Antibody Fv variants against a Caudoviricetes minor tail protein

The target is a minor tail protein from Caudoviricetes.

Target sequence (residues cited without a prefix): MQTHAKHPADVRDLTFGFTKFLGRTGDSIASASFTADPGLTLGSNTHTLGVATVRVSGGAVDTDYRVTCSVTTSSGQIVNRSVIVQVRDL

Starting Fv (heavy chain H: and light chain L:, each numbered sequentially): VH: QVQLQQWGAGLLKPSETLSLTCAVYGGSFSDTVYSWIRQPPGKGLEWIGEIIDDGDPYYNPSLKSRVTMSVDTSKNQFSLKVSSVTAADTAVYFCARPDYGQTESQVWGKGTTVTVSS VL: QSVLTQPPSASGTPGQRVSISCSGSSSNIGGYHVWWYQQLPGTAPKLLIFLNNLRPSGVPDRFSGSKSGTSASLAISGLRSEDEADYYCAARDSSINGWVFGTGTKVTVL

None of these binders was made or assayed, and all structures and binding effects are predictions.

In trial 1, H:Q102→K is predicted to be neutral relative to the starting design, which remains the baseline. The CDR-H3 glutamine rests against target T19 and L22 and hydrogen-bonds to the D27 backbone, whereas lysine only grazes T19. The glutamine's contacts therefore appear dispensable.

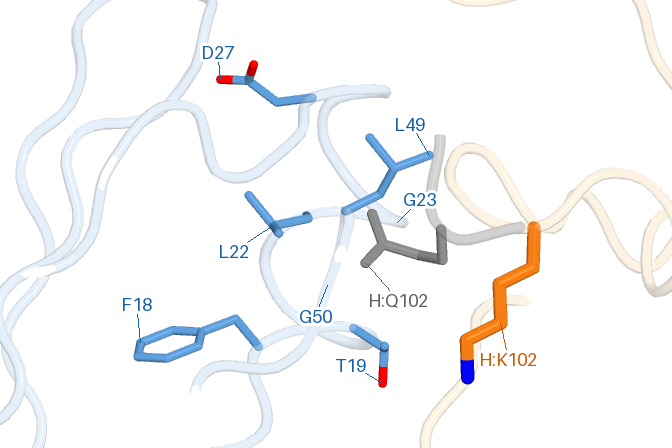
H:Q102→K near T19, L22 and D27, with the old side chain gray, the new one orange and target residues blue. Only one of the repeated predictions is pictured each time, with dashes for its possible hydrogen bonds; the text counts only contacts that most of the models share.

Trial 2, H:Y58→R + H:Y100→W, scores level with the baseline and is not kept. In CDR-H2, arginine lies against R24 as tyrosine did, but brings like charges together. In CDR-H3, tryptophan keeps the contact with G23 and loses G26, while H:V33 no longer packs against R24.

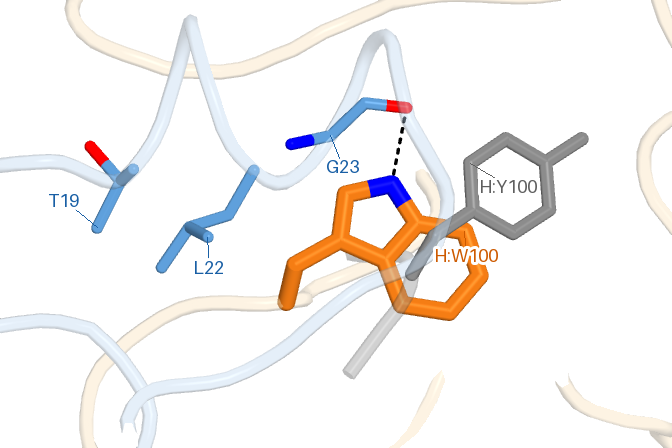
H:Y100→W with target T19, L22 and G23.

Trial 3, H:E50→Y + H:G101→H, scores far below the baseline. The CDR-H2 glutamate forms a salt bridge with R24, and the CDR-H3 glycine lightly touches S28 and L49. The variant cannot be placed reliably on the target, and either lost charge or added bulk could be responsible.

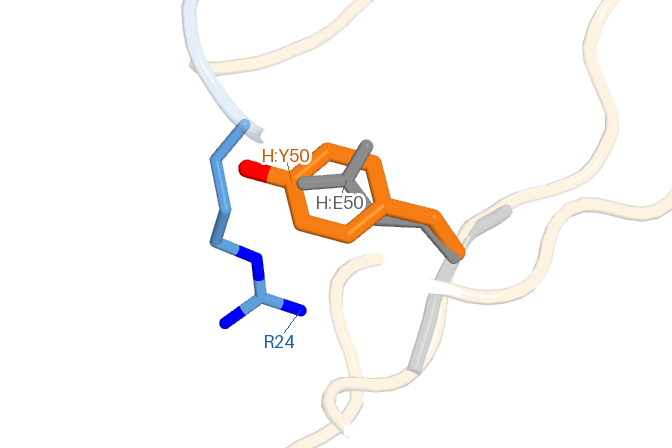
H:E50→Y beside target R24.

In trial 4, H:E50→R alone is predicted to weaken binding greatly. Again no dependable pose emerges. The mutation replaces the acidic partner of R24 with another positive charge, probably turning attraction into repulsion.

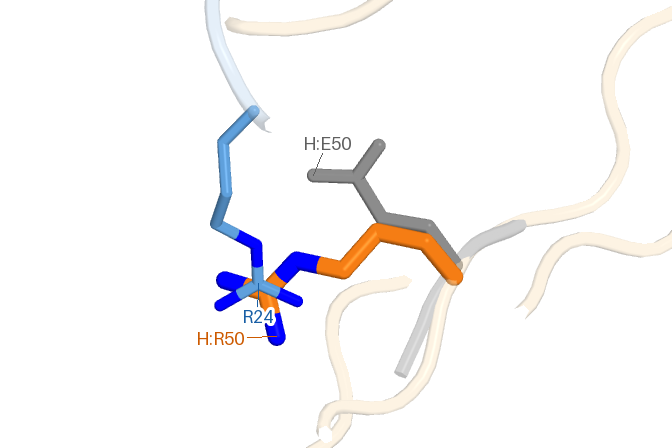
H:E50→R beside target R24.

Trial 5, H:E50→M + L:Y32→R, is predicted to be strongly deleterious. Methionine cannot form the salt bridge, the replaced CDR-L1 tyrosine only skims T25, and the variant's pose is uncertain. The light-chain mutation may contribute, but all three H:E50 replacements are consistent with a need for negative charge beside R24.

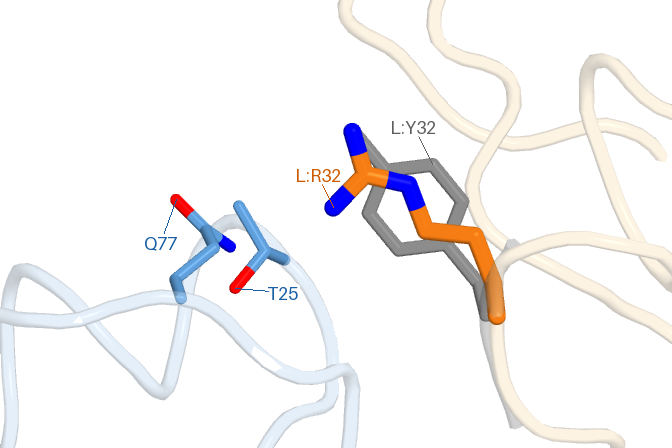
L:Y32→R with target T25 and Q77.

In trial 6, H:T32→Q + H:E104→I scores above the baseline, and both mutations are carried forward. The glutamate had no stable target contact, whereas isoleucine packs against L49, a plausible hydrophobic gain. The new CDR-H1 glutamine only brushes T19 and K20. Nearby, H:Y100 takes over T19 and L22 from H:Q102, which also loses its bond to D27, and H:V33 reaches K20. Neither mutation can be credited separately.

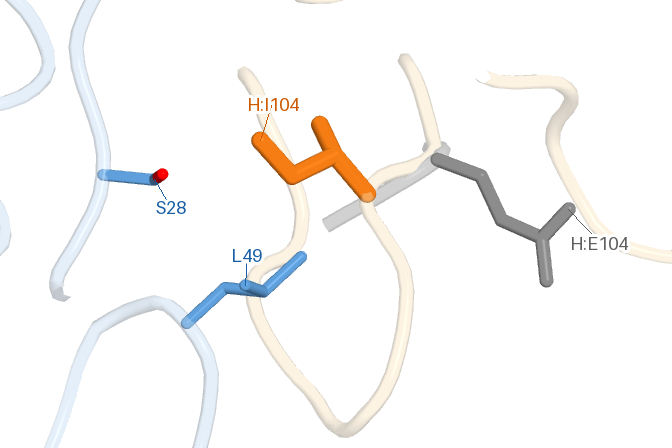
H:E104→I with target S28 and L49.

Trial 7, H:Y58→E, is predicted to strengthen binding and becomes the baseline. Glutamate touches R24 less than tyrosine did, so the benefit may be longer-range electrostatic attraction, although arginine here was tolerated within the trial 2 pair. H:Y100 also exchanges a hydrogen bond to the G23 backbone for bonds to the L22 and D27 backbones, while H:D53 loses its salt bridge with K20.

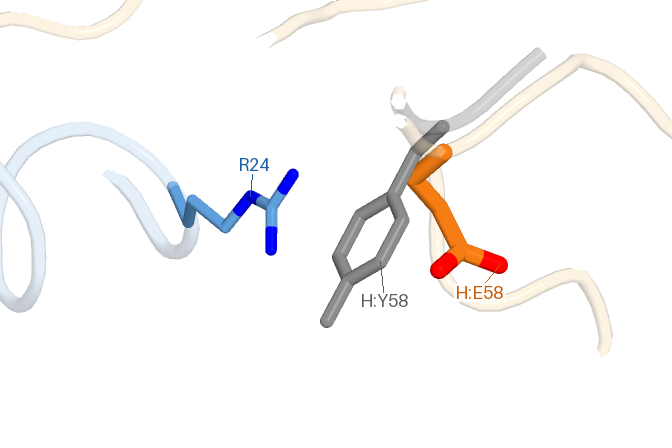
H:Y58→E beside target R24.

With H:D31→Y + L:H33→S, trial 8 scores far below the baseline. The CDR-H1 aspartate bonds through its backbone to T19, and the CDR-L1 histidine lies against D27 and S74, hydrogen-bonding to the latter. The variant has no trustworthy pose, so the effects of enlarging one residue and shrinking the other cannot be separated.

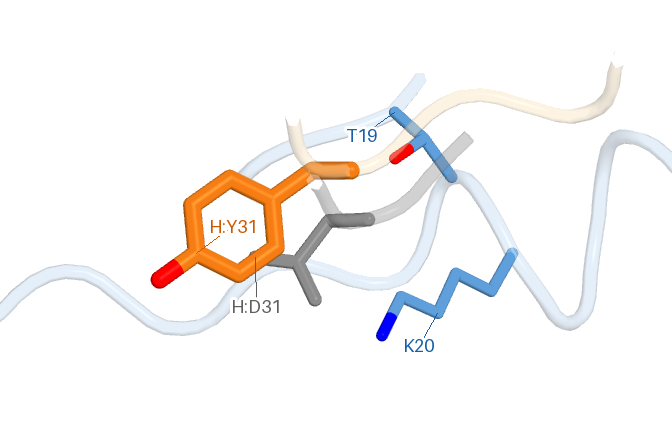
H:D31→Y with target T19 and K20.

In trial 9, H:V33→W is predicted to be strongly deleterious. The CDR-H1 valine fits against K20, G23 and R24 on the target's helix. Tryptophan retains only G23 and R24, and H:Y100 loses its hold on L22 and L49. The large ring probably disturbs how the neighboring loop sits on the target.

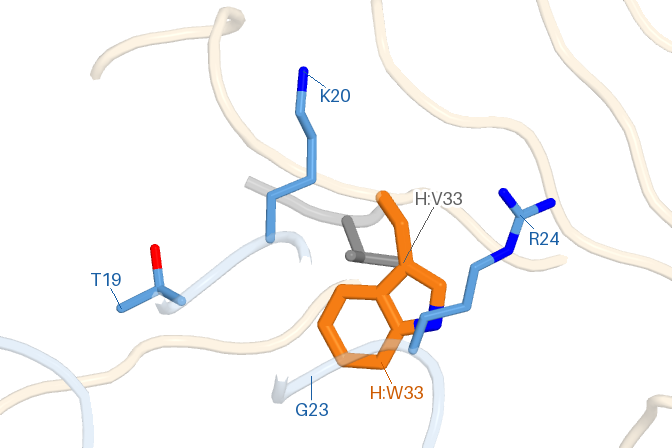
H:V33→W with target K20, G23 and R24.

Trial 10, H:D56→E + L:F50→L, is predicted to weaken binding substantially. The longer CDR-H2 acid keeps its backbone hydrogen bond to R24 but loses the salt bridge, suggesting that reach matters as well as charge. In the light-chain framework, leucine gives up the phenylalanine's contact with L49. Packing of H:I52 against R24 and of H:Y100 against L49 and G50 also disappears, and either mutation could account for the decline.

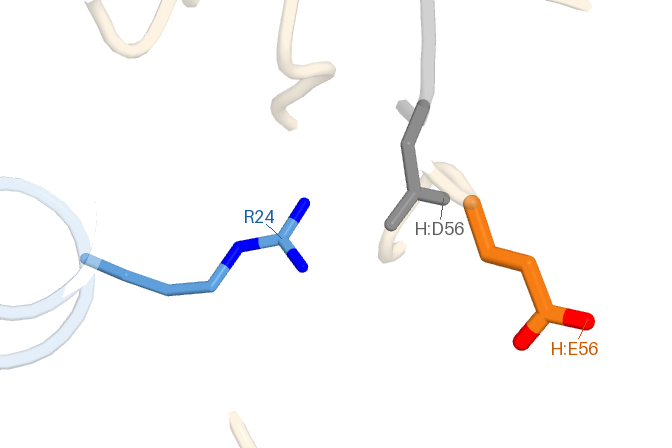
H:D56→E beside target R24.

In trial 11, H:Y100→F + H:Q102→K scores below the baseline. Phenylalanine preserves the ring's packing but lacks the hydroxyl, and the bonds to the L22 and D27 backbones vanish. Heavy-chain position 102 stays peripheral, while L:W99 loses contacts with R24 and T25. Since the lysine was neutral on an earlier baseline, the missing hydroxyl is the likelier cause.

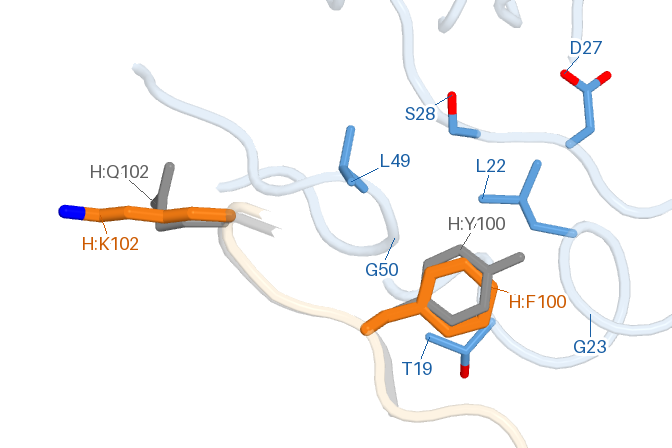
H:Y100→F + H:Q102→K with target T19, L22, D27 and L49.

Trial 12, H:G101→E, is predicted to be highly deleterious. In the current baseline, glycine makes a backbone-to-backbone hydrogen bond with L49. Glutamate makes no lasting contact, H:I104 loses L49, and H:I52 loses R24. This close backbone approach seems to leave little room for a side chain.

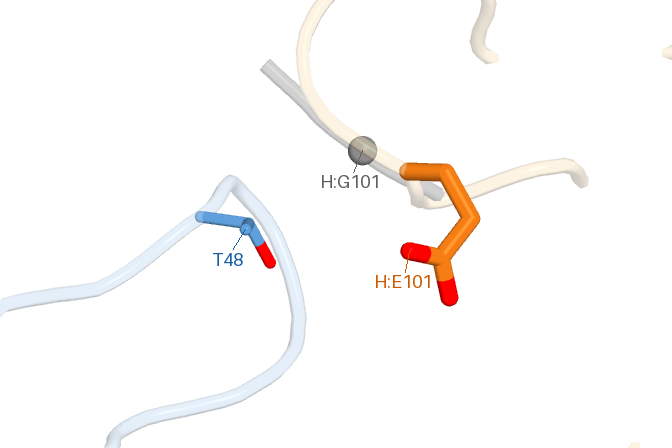
H:G101→E beside target T48.

In trial 13, L:H33→Y + L:R92→L scores far below the baseline. The histidine engages D27 and S74, while the CDR-L3 arginine lies along R24 and T25 and bonds to the R24 backbone. Leucine's side chain cannot donate that bond, but without a reliable pose the cause remains unresolved.

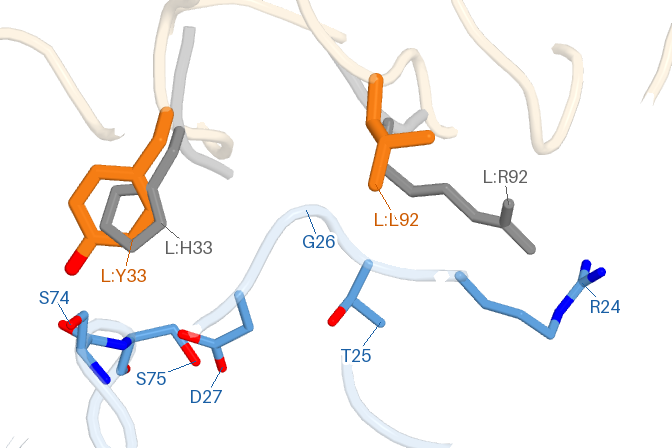
L:H33→Y + L:R92→L with target R24, T25, D27 and S74.

Trial 14, H:P57→E + H:Y100→F, is predicted to weaken binding. The CDR-H2 position has only marginal contact with R24 as either proline or glutamate, and H:I52 loses its packing there. Phenylalanine again keeps the ring contacts without the bonds to L22 and D27, supporting a role for the hydroxyl without isolating it.

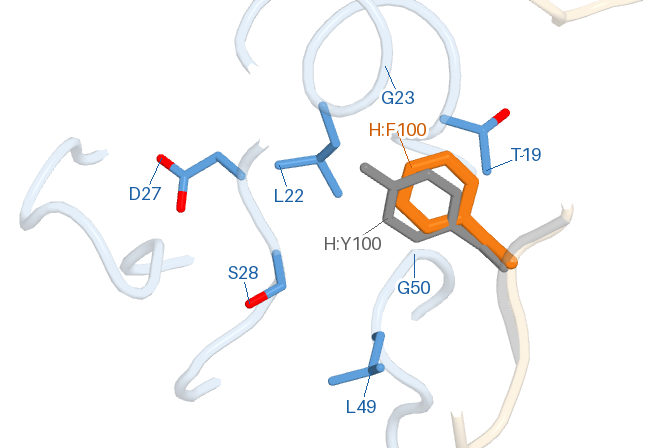
H:Y100→F with target L22, G23, D27 and L49.

In trial 15, H:G101→D + H:Q102→E is predicted to be deleterious. Both acids merely graze T48 and L49, and the glycine's backbone bond is lost, again suggesting that a side chain fits poorly there. H:D53 regains its salt bridge with K20, which may help explain why the decline is smaller than in trial 12.

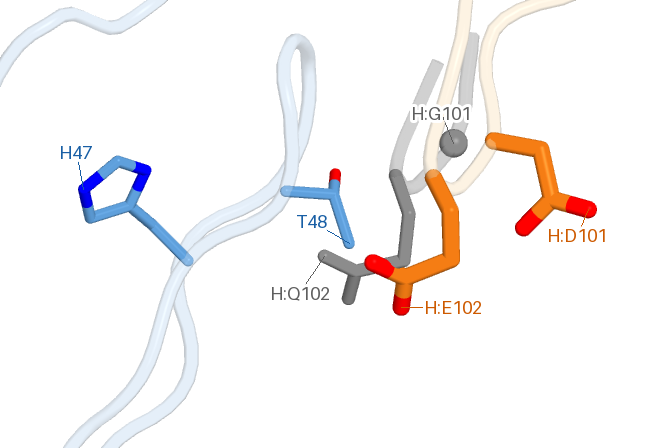
H:G101→D + H:Q102→E with target H47 and T48.

Trial 16, L:H33→A + L:R92→Y, scores below the baseline. Alanine gives up D27 and S74 for a faint contact with G26. Tyrosine still covers R24 and T25 but lacks the arginine's hydrogen bond. H:I52 also loses R24, and H:Y100 its bond to L22. Together with trial 13, this suggests that at least one of the original light-chain residues matters.

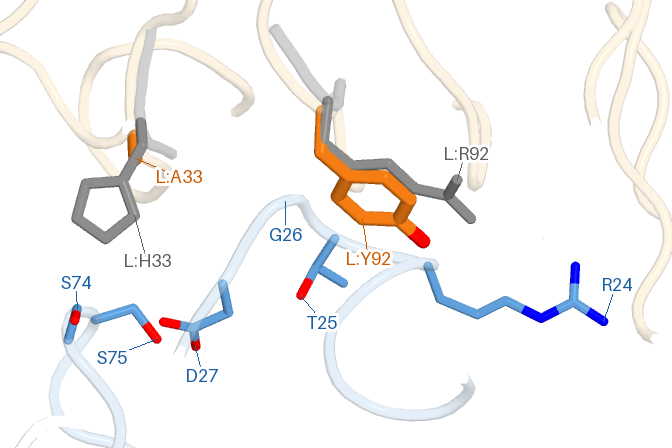
L:H33→A + L:R92→Y with target R24, T25, G26, D27 and S74.

In trial 17, H:Q32→N + H:I52→D is predicted to be beneficial, and both mutations are kept. The CDR-H2 aspartate retains the isoleucine's packing against K20 and R24 and adds a salt bridge with R24. Asparagine remains at the fringe of T19 and K20, but its neighbor H:D31 gains contact with G17 and bonds to the F18 and T19 backbones. These gains apparently outweigh the loss of the H:D56 salt bridge, the L:W99 bond to R24 and H:Y100 packing against G23. The share due to each mutation is unknown.

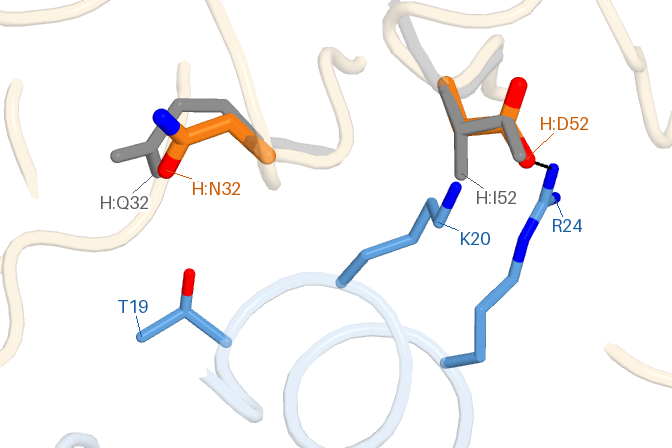
H:Q32→N + H:I52→D with target T19, K20 and R24.

The trial 17 variant is the best overall, scoring far above the starting design with a confidently predicted interface. It differs from the start by H:T32→N + H:I52→D + H:Y58→E + H:E104→I.

Final Fv: VH: QVQLQQWGAGLLKPSETLSLTCAVYGGSFSDNVYSWIRQPPGKGLEWIGEIDDDGDPEYNPSLKSRVTMSVDTSKNQFSLKVSSVTAADTAVYFCARPDYGQTISQVWGKGTTVTVSS VL: QSVLTQPPSASGTPGQRVSISCSGSSSNIGGYHVWWYQQLPGTAPKLLIFLNNLRPSGVPDRFSGSKSGTSASLAISGLRSEDEADYYCAARDSSINGWVFGTGTKVTVL

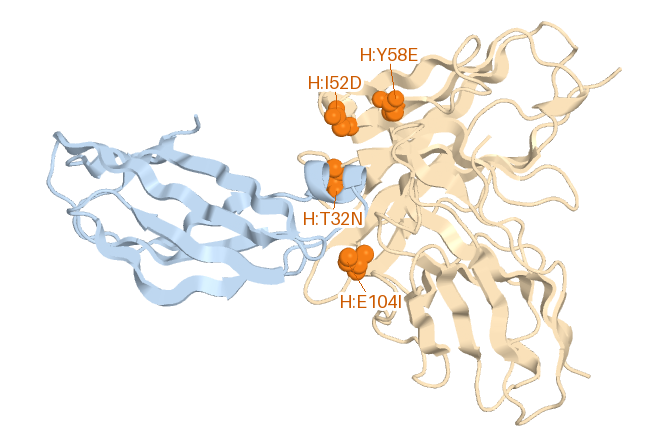
The final complex, with the target pale blue, the binder pale orange and side chains that differ from the start as orange spheres.

The predictions favor an acidic CDR-H2 facing the basic residues of the target's helix. H:E50 and H:D52 form salt bridges with R24, H:D56 and H:E58 lie nearby, and H:D54 pairs with K20. In CDR-H1, they favor a compact H:V33 against the helix and a hydrogen-bonding H:D31 along F18 to K20. Target L49 is best matched by hydrophobic side chains at H:I104, L:F50 and H:Y100, with the tyrosine also bonding to target backbone and H:G101 allowing a close approach. L:H33 and L:R92 supply polar contacts to D27, S74 and the R24 backbone.

The clearest changes to avoid are charge reversal at H:E50, a bulky ring at H:V33 and an acidic side chain at H:G101. Paired mutations also argue, less directly, against neutralizing H:E50, removing the H:Y100 hydroxyl, lengthening H:D56 while shrinking L:F50, or replacing H:D31, L:H33 or L:R92.